The target is an M67 family peptidase from Spirulina: MVLCLTAAHTEALCVHSQQAYPEECCGVLLGHWVAGDGIVVEVVAMANVWGQGDLGDLAALGDRDGTDRRRNFALDPQAFLEIQRTARDRQQSILGIYHSHPDHPAVPSEFDRAIAWPEYHYLILAIDQGEKVTMKNWQLDDQGYFQPVPLHLANP

The starting design is a 65-residue minibinder: MRKKRRMSFEELMEELMEIVKKNGDKKSDPELEEEAKKLFKENGVSERQAAVLIYFFRMFLAKYR

Predicted structure:
Amino acid sequence: MVLCLTAAHTEALCVHSQQAYPEECCGVLLGHWVAGDGIVVEVVAMANVWGQGDLGDLAALGDRDGTDRRRNFALDPQAFLEIQRTARDRQQSILGIYHSHPDHPAVPSEFDRAIAWPEYHYLILAIDQGEKVTMKNWQLDDQGYFQPVPLHLANP
Amino acid sequence: MRKKRRMSFEELMEELMEIVKKNGDKKSDPELEEEAKKLFKENGVSERQAAVLIYFFRMFLAKYR
């Protein structure tokens, strides 16, 4: 099982992470499941809404600063529902979620694991000092721990 | 193919919206959150995942009530 991206998708992800630096960026990967592989057809950038509204129990799971988008991210629920509806109308699936780690490795945190869903890929972009971007893809196993999942670059 | 499955994140989000639409003007916020938590328990949602879903649910209550 792999996640397949084009060069154009990779560029869009890099640009989004660079533009958001030093804050975490996030968004959604849309496409198709083909024989267990995820074939991305669209990268949908989303606003990081961490710290908007009552965080409730989320504050205990994330870093202690409830407004620090440099170390935390949250998707906008209304925007996510709109993306879900639009994808369904186009016969596409949400394959996964992406987010960036400014100045930290592309390795899931305990927060990333705690909020993750087993059906999604989790694409993490490490962005070093706002310039160098490294990507790794992850998915929860049956025990609820992230395992690396190969990224495959499709030719244009 | 196995037929045993839990609700996906997307299905849970749709059910949260239905709770707000159906009972949003009839019940208090704590009562609506209890309905949401019951849904999570019935579908094997972890306590940590529930915290994320409750955060989203509160945003639904603010917008769609």

The site on the target combines a helical face, bearing P77, F80, L81, Q84 and R88, with two loop regions, one around D54 and the other running from A116 to Y120. The binder meets it mainly with helices 1 and 3. All structures and binding outcomes here are computed predictions, and none has been measured. Each mutant carries one edit and is compared with the current lead, initially the starting design.

## Mutant 1: position 58

The first edit is R to Q at position 58, in helix 3, where the arginine forms a salt bridge with target D54. Predicted affinity is about unchanged, and the edit is not kept. Glutamine finds no lasting contact, which suggests that the bridge adds little in this design.

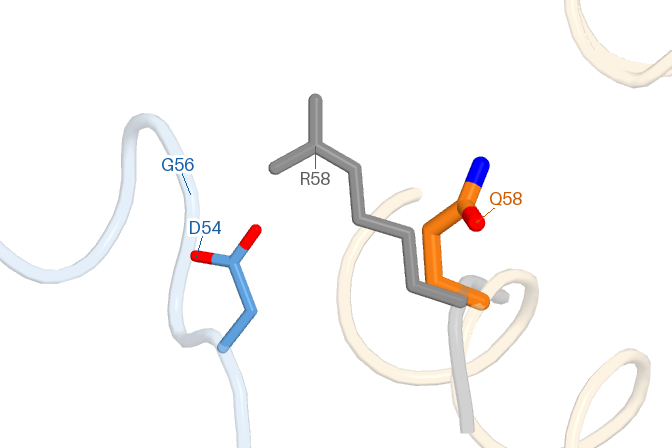
R to Q at position 58 near target D54 and G56, with the old side chain gray, the new one orange and target residues blue. Only one of the repeated predictions is pictured each time, with dashes for its possible hydrogen bonds; the text goes by what most predictions agree on, which may be fewer bonds.

## Mutant 2: position 14

In helix 1, binder E14 hydrogen-bonds to target Q84 and pairs with target R88. E to R at position 14 reverses its charge. Computed binding holds steady, and the current lead stands. Arginine only grazes Q84, so the original polar contacts appear dispensable.

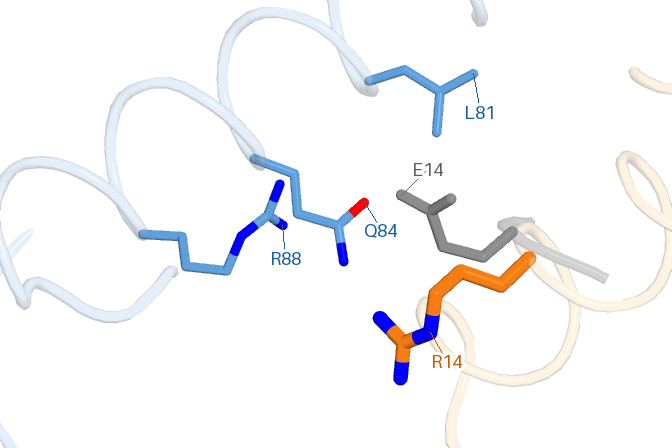
E to R at position 14, with target L81, Q84 and R88.

## Mutant 3: position 13

M to Q at position 13 replaces a helix 1 methionine that rests against target P77 and L81. The mutant is expected to bind about equally well and is set aside. Glutamine hydrogen-bonds to target Q84, perhaps offsetting the lost nonpolar packing.

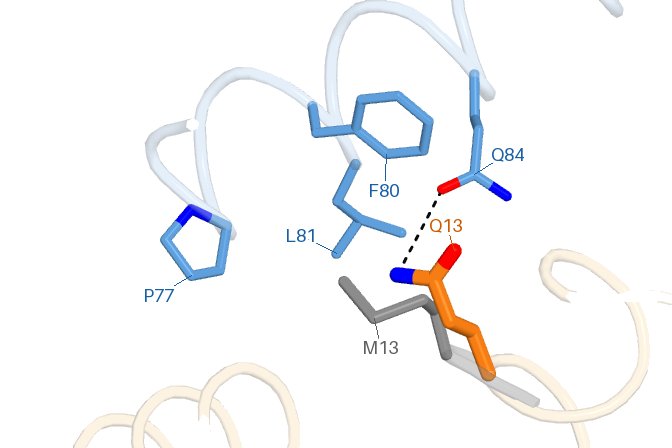
M to Q at position 13, with target P77, F80, L81 and Q84.

## Mutant 4: position 8

Binder S8, in a loop, just brushes target E119. With S to H at position 8, predicted affinity stays level, so serine remains. Histidine lies against E119 and binder M13 reaches target F80, but this extra contact seems to be worth little.

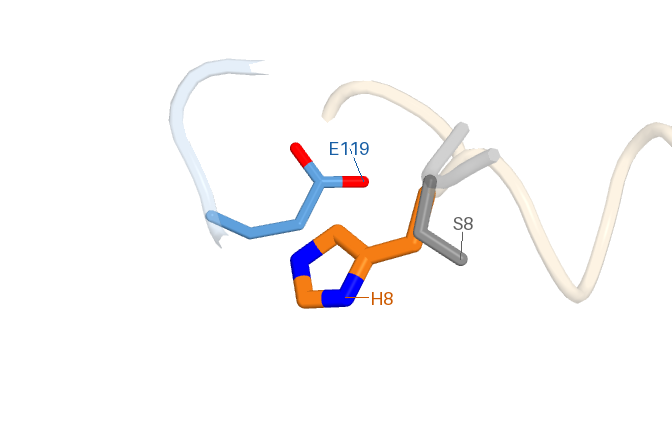
S to H at position 8, beside target E119.

## Mutant 5: position 14

E to Q at position 14 neutralizes the glutamate that engages target Q84 and R88. Computed binding is much the same, and the edit is dropped. Glutamine has no stable partner on the target. Since both removal and reversal are tolerated, this charge probably matters little.

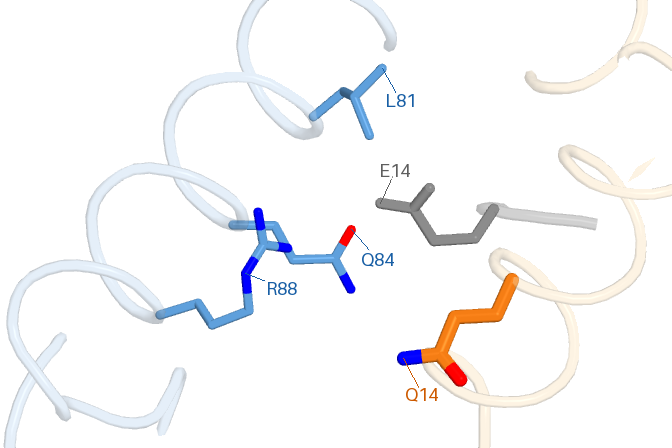
E to Q at position 14, with target L81, Q84 and R88.

## Mutant 6: position 13

M to W at position 13 puts a bulky ring where methionine touches target P77 and L81. It is predicted neither to stabilize nor to destabilize the complex, and methionine stays. Tryptophan keeps only L81, while binder F9 and E10 lose contacts with target Y120. New packing between binder F56 and target F80 may compensate.

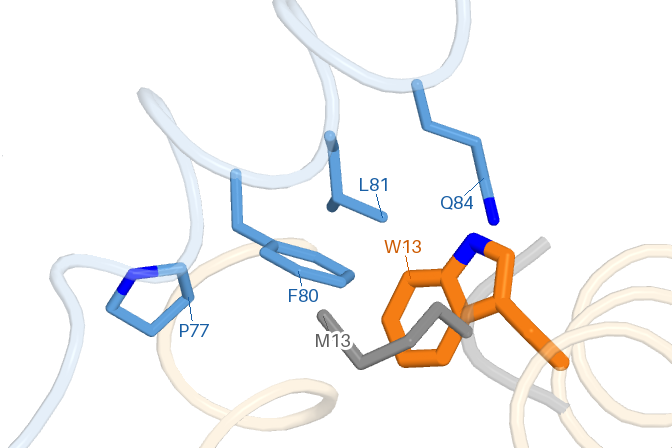
M to W at position 13, with target P77, F80, L81 and Q84.

## Mutant 7: position 64

Near the end of helix 3, binder Y64 leans on target Q78. Y to T at position 64 leaves predicted affinity essentially where it was, and the current lead is unchanged. Threonine makes no persistent contact and the other contacts remain, suggesting a peripheral position.

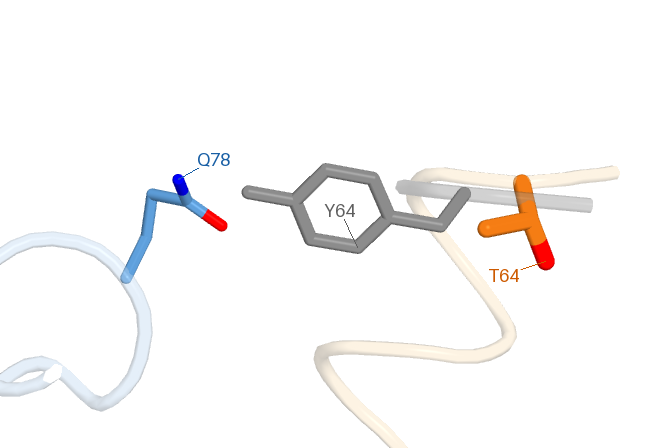
Y to T at position 64, beside target Q78.

## Mutant 8: position 55

Y to D at position 55 removes a helix 3 tyrosine that hydrogen-bonds to the backbone of target Q52 and nestles among target D54, L55, L58 and A74. Predicted affinity falls, so tyrosine is retained. The mutant cannot be placed reliably on the target. Aspartate probably fails to fill the ring's space, and it would bring a negative charge near D54.

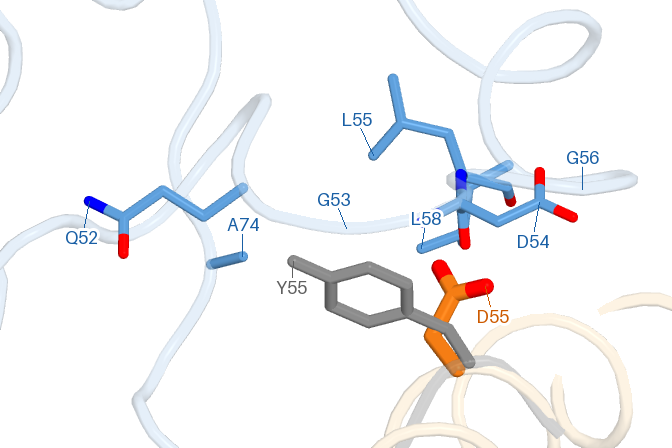
Y to D at position 55, overlaid on the earlier design's pose, with target Q52, D54, L55, L58 and A74 among the residues shown.

## Mutant 9: position 45

Binder V45 sits in a loop against target W117, and V to A at position 45 trims away two methyl groups. Computed binding goes down, and the edit is rejected. No dependable binding geometry emerges, but alanine may be too small to help cover the tryptophan.

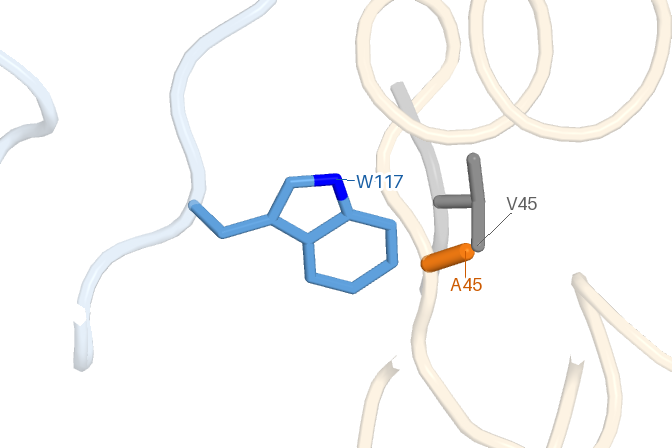
V to A at position 45, beside target W117.

## Mutant 10: position 56

F to M at position 56 exchanges a helix 3 ring that contacts target P77 for a flexible nonpolar chain. Predicted affinity rises sharply, and this mutant becomes the current lead. Methionine still touches P77, while binder Y55 gains packing against target Q52 and binder M59 against target V49. The slimmer side chain plausibly lets the helix settle closer to that target loop, so the benefit would come through its neighbors.

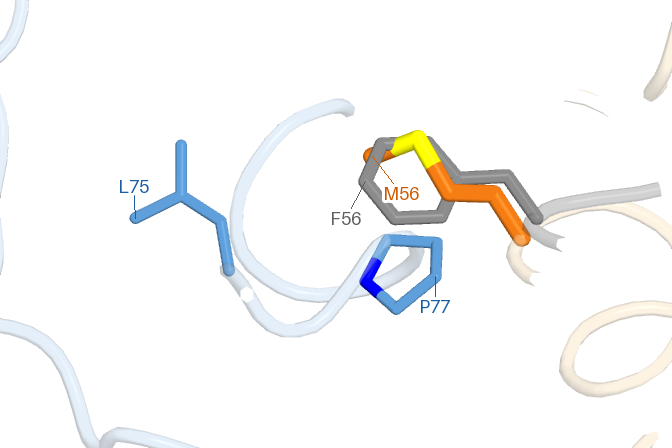
F to M at position 56, with target L75 and P77.

## Mutant 11: position 10

In the current lead, E10 of helix 1 lies against target Q84 and Y120, with a backbone hydrogen bond to the first and a side-chain bond to the second. E to M at position 10 is predicted to destabilize the complex and is discarded. Methionine contacts target F80, L81 and Q84, but the Y120 bond disappears, as do polar contacts made by binder E14. Nonpolar packing apparently does not repay these losses.

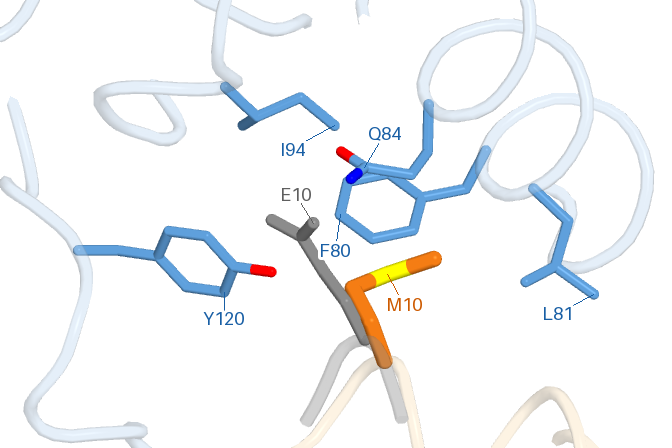
E to M at position 10, with target F80, L81, Q84, I94 and Y120.

## Mutant 12: position 59

M to Y at position 59 enlarges a helix 3 residue that spans target V49 and P77. The mutant is expected to be a weaker binder, so methionine stays. Tyrosine keeps both partners and adds target Q52 and D76, yet binder Y55 loses its packing against Q52. The new ring may be crowding its neighbor: touching more residues need not mean a better fit.

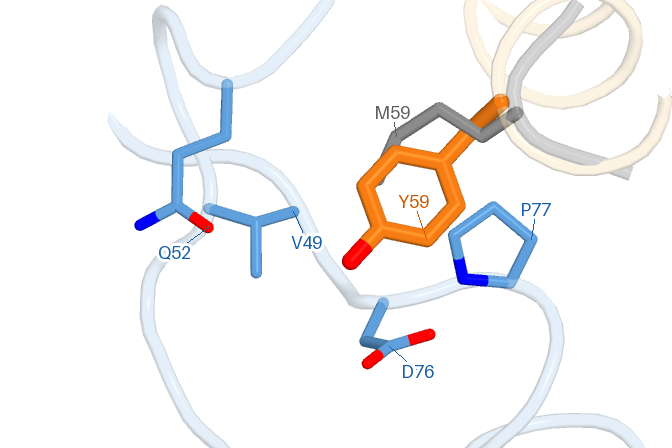
M to Y at position 59, with target V49, Q52, D76 and P77.

## Mutant 13: position 58

Binder R58 now rests against target D54 as well as pairing with its charge. With R to A at position 58, computed binding goes down, and arginine is kept. Alanine has no consistent target contact, and binder E10 loses its backbone bond to target Q84. Glutamine was tolerated here in the starting design, so either arginine matters more alongside binder M56 or alanine removes too much side chain.

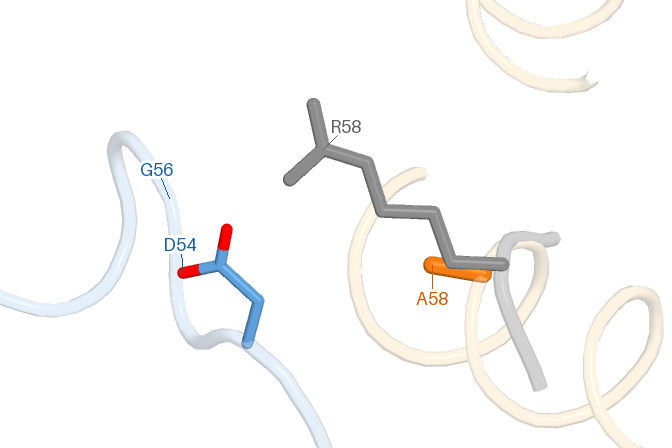
R to A at position 58, with target D54 and G56.

## Mutant 14: position 48

R to G at position 48 deletes a side chain early in helix 3 that touches target L61 and A114. The edit is predicted to stabilize the complex and joins M56 in the current lead. Glycine only skims target L61, A114 and I115, while binder V45 regains contact with target W117. Although glycine usually costs helix stability, removing a long charged residue from this nonpolar patch may allow closer seating.

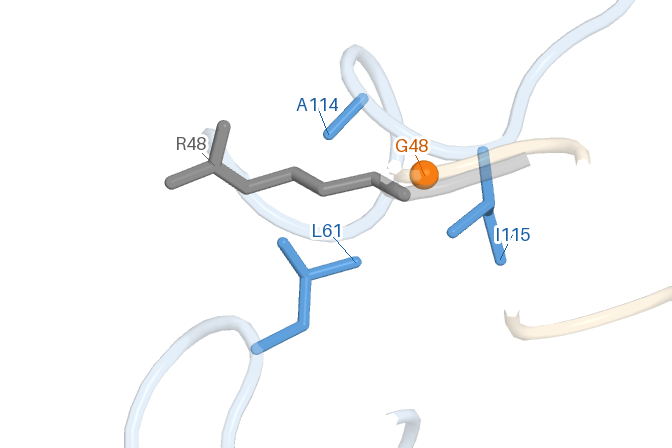
R to G at position 48, with target L61, A114 and I115.

## Mutant 15: position 49

Next along the helix, binder Q49 hydrogen-bonds to the backbone of target A116 and lies against target W117. On changing Q to R at position 49, predicted affinity falls, and the current lead stands. Arginine preserves both interactions and adds target I115, but binder V45 comes away from W117. The extra length or charge may disturb the fit around that ring.

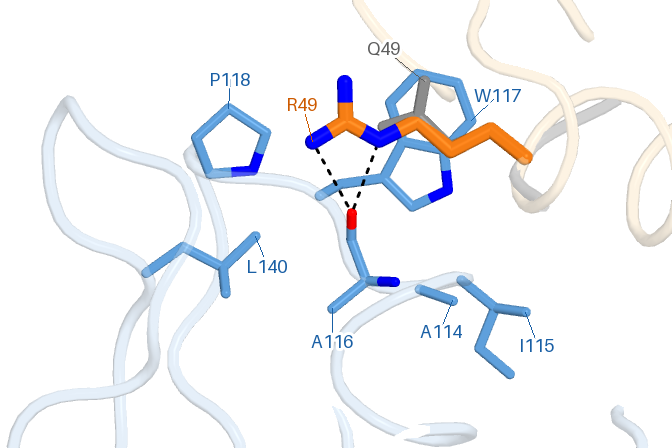
Q to R at position 49, with target A114 through P118 and L140.

## Mutant 16: position 10

E to Q at position 10 keeps the shape of the glutamate that bonds to target Q84 and Y120 while removing its charge. A weaker binder is expected, and the edit is not adopted. Glutamine still touches Q84 but makes neither hydrogen bond. Together with the methionine result, this points to a preference for a carboxylate facing the Y120 hydroxyl.

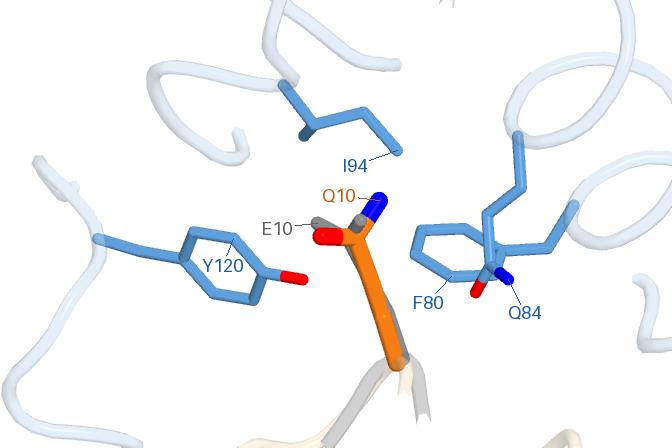
E to Q at position 10, with target F80, Q84, I94 and Y120.

## Mutant 17: position 53

Binder L53, in helix 3, presses against target W117. L to K at position 53 sends computed binding steeply down, so leucine remains. The modelled arrangement is too uncertain to assign contacts. A likely cause is the cost of burying a charge where leucine shields the tryptophan from water.

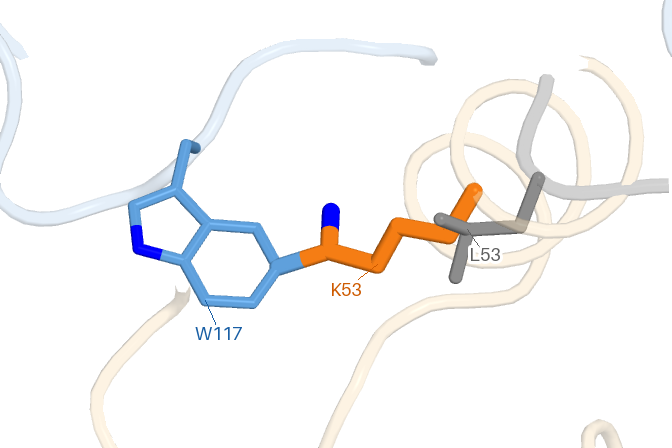
L to K at position 53, beside target W117.

## Mutant 18: position 49

Q to Y at position 49 substitutes a ring for the glutamine that contacts the target's A116 backbone and W117. This is predicted to destabilize the complex severely and is rejected. No trustworthy placement is found. Both larger residues tried here fare worse, suggesting a tight space that a rigid ring fits especially badly.

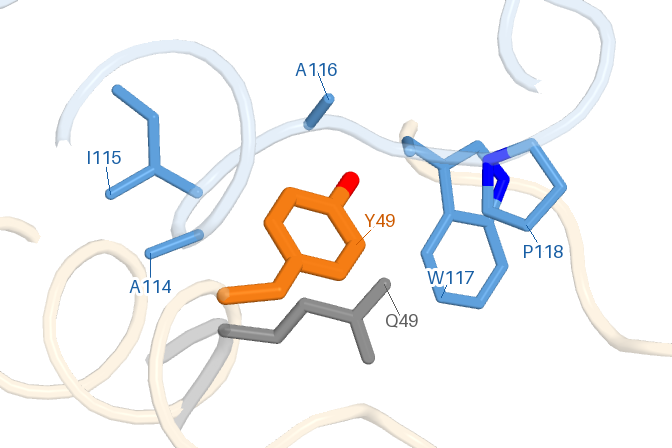
Q to Y at position 49, with target A114 through P118.

## Mutant 19: position 60

F to L at position 60 shrinks a helix 3 residue that covers target P77 and L81. Predicted affinity rises, and the edit is carried forward. Leucine holds both contacts and adds target Q78, while binder E10 picks up target F80 and I94. The smaller side chain may let both binder helices sit more snugly on the target.

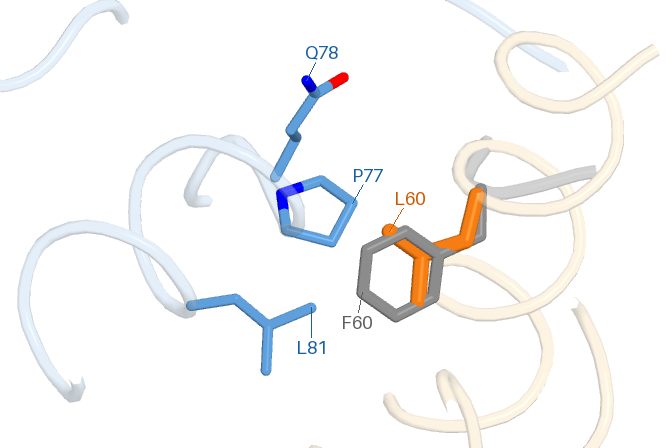
F to L at position 60, with target P77, Q78 and L81.

## The resulting design

Mutant 19 is the best design overall, with predicted binding far stronger than at the start. It combines F to M at position 56, R to G at position 48 and F to L at position 60.

Its sequence is: MRKKRRMSFEELMEELMEIVKKNGDKKSDPELEEEAKKLFKENGVSEGQAAVLIYMFRMLLAKYR

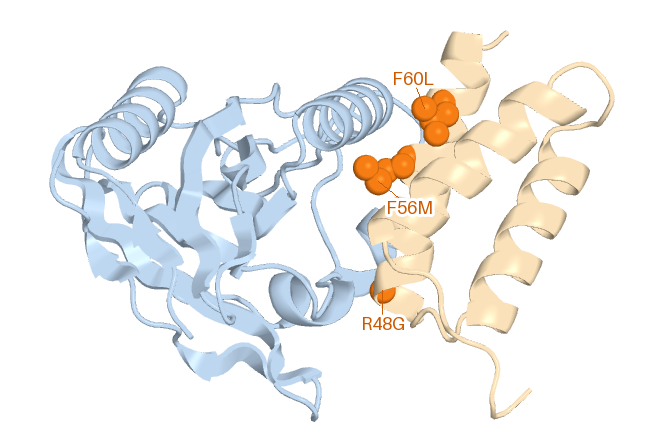
The whole final complex, with the target pale blue, the binder pale orange and side chains that differ from the start as orange spheres.

## What this target wants

The predictions favor a binder that closely surrounds target W117, using nonpolar F9, L12, V45 and L53 together with Q49, which also bonds to the target backbone. They favor two further anchors on the binder: a glutamate at position 10 to accept a hydrogen bond from target Y120, and a tyrosine at position 55 to pack and bond within the loop around target Q52. Binder R58 and M59 support the contact with that loop.

Along helix 3, less bulk is favored at three places: glycine at position 48, and methionine at 56 and leucine at 60 in place of rings over target P77. Binder positions 8, 13, 14 and 64 tolerate the edits tried without predicted gain. The predictions argue against a charge at 53 or 55, larger residues at 49 or 59, alanine at 45 or 58, and loss of the carboxylate at 10.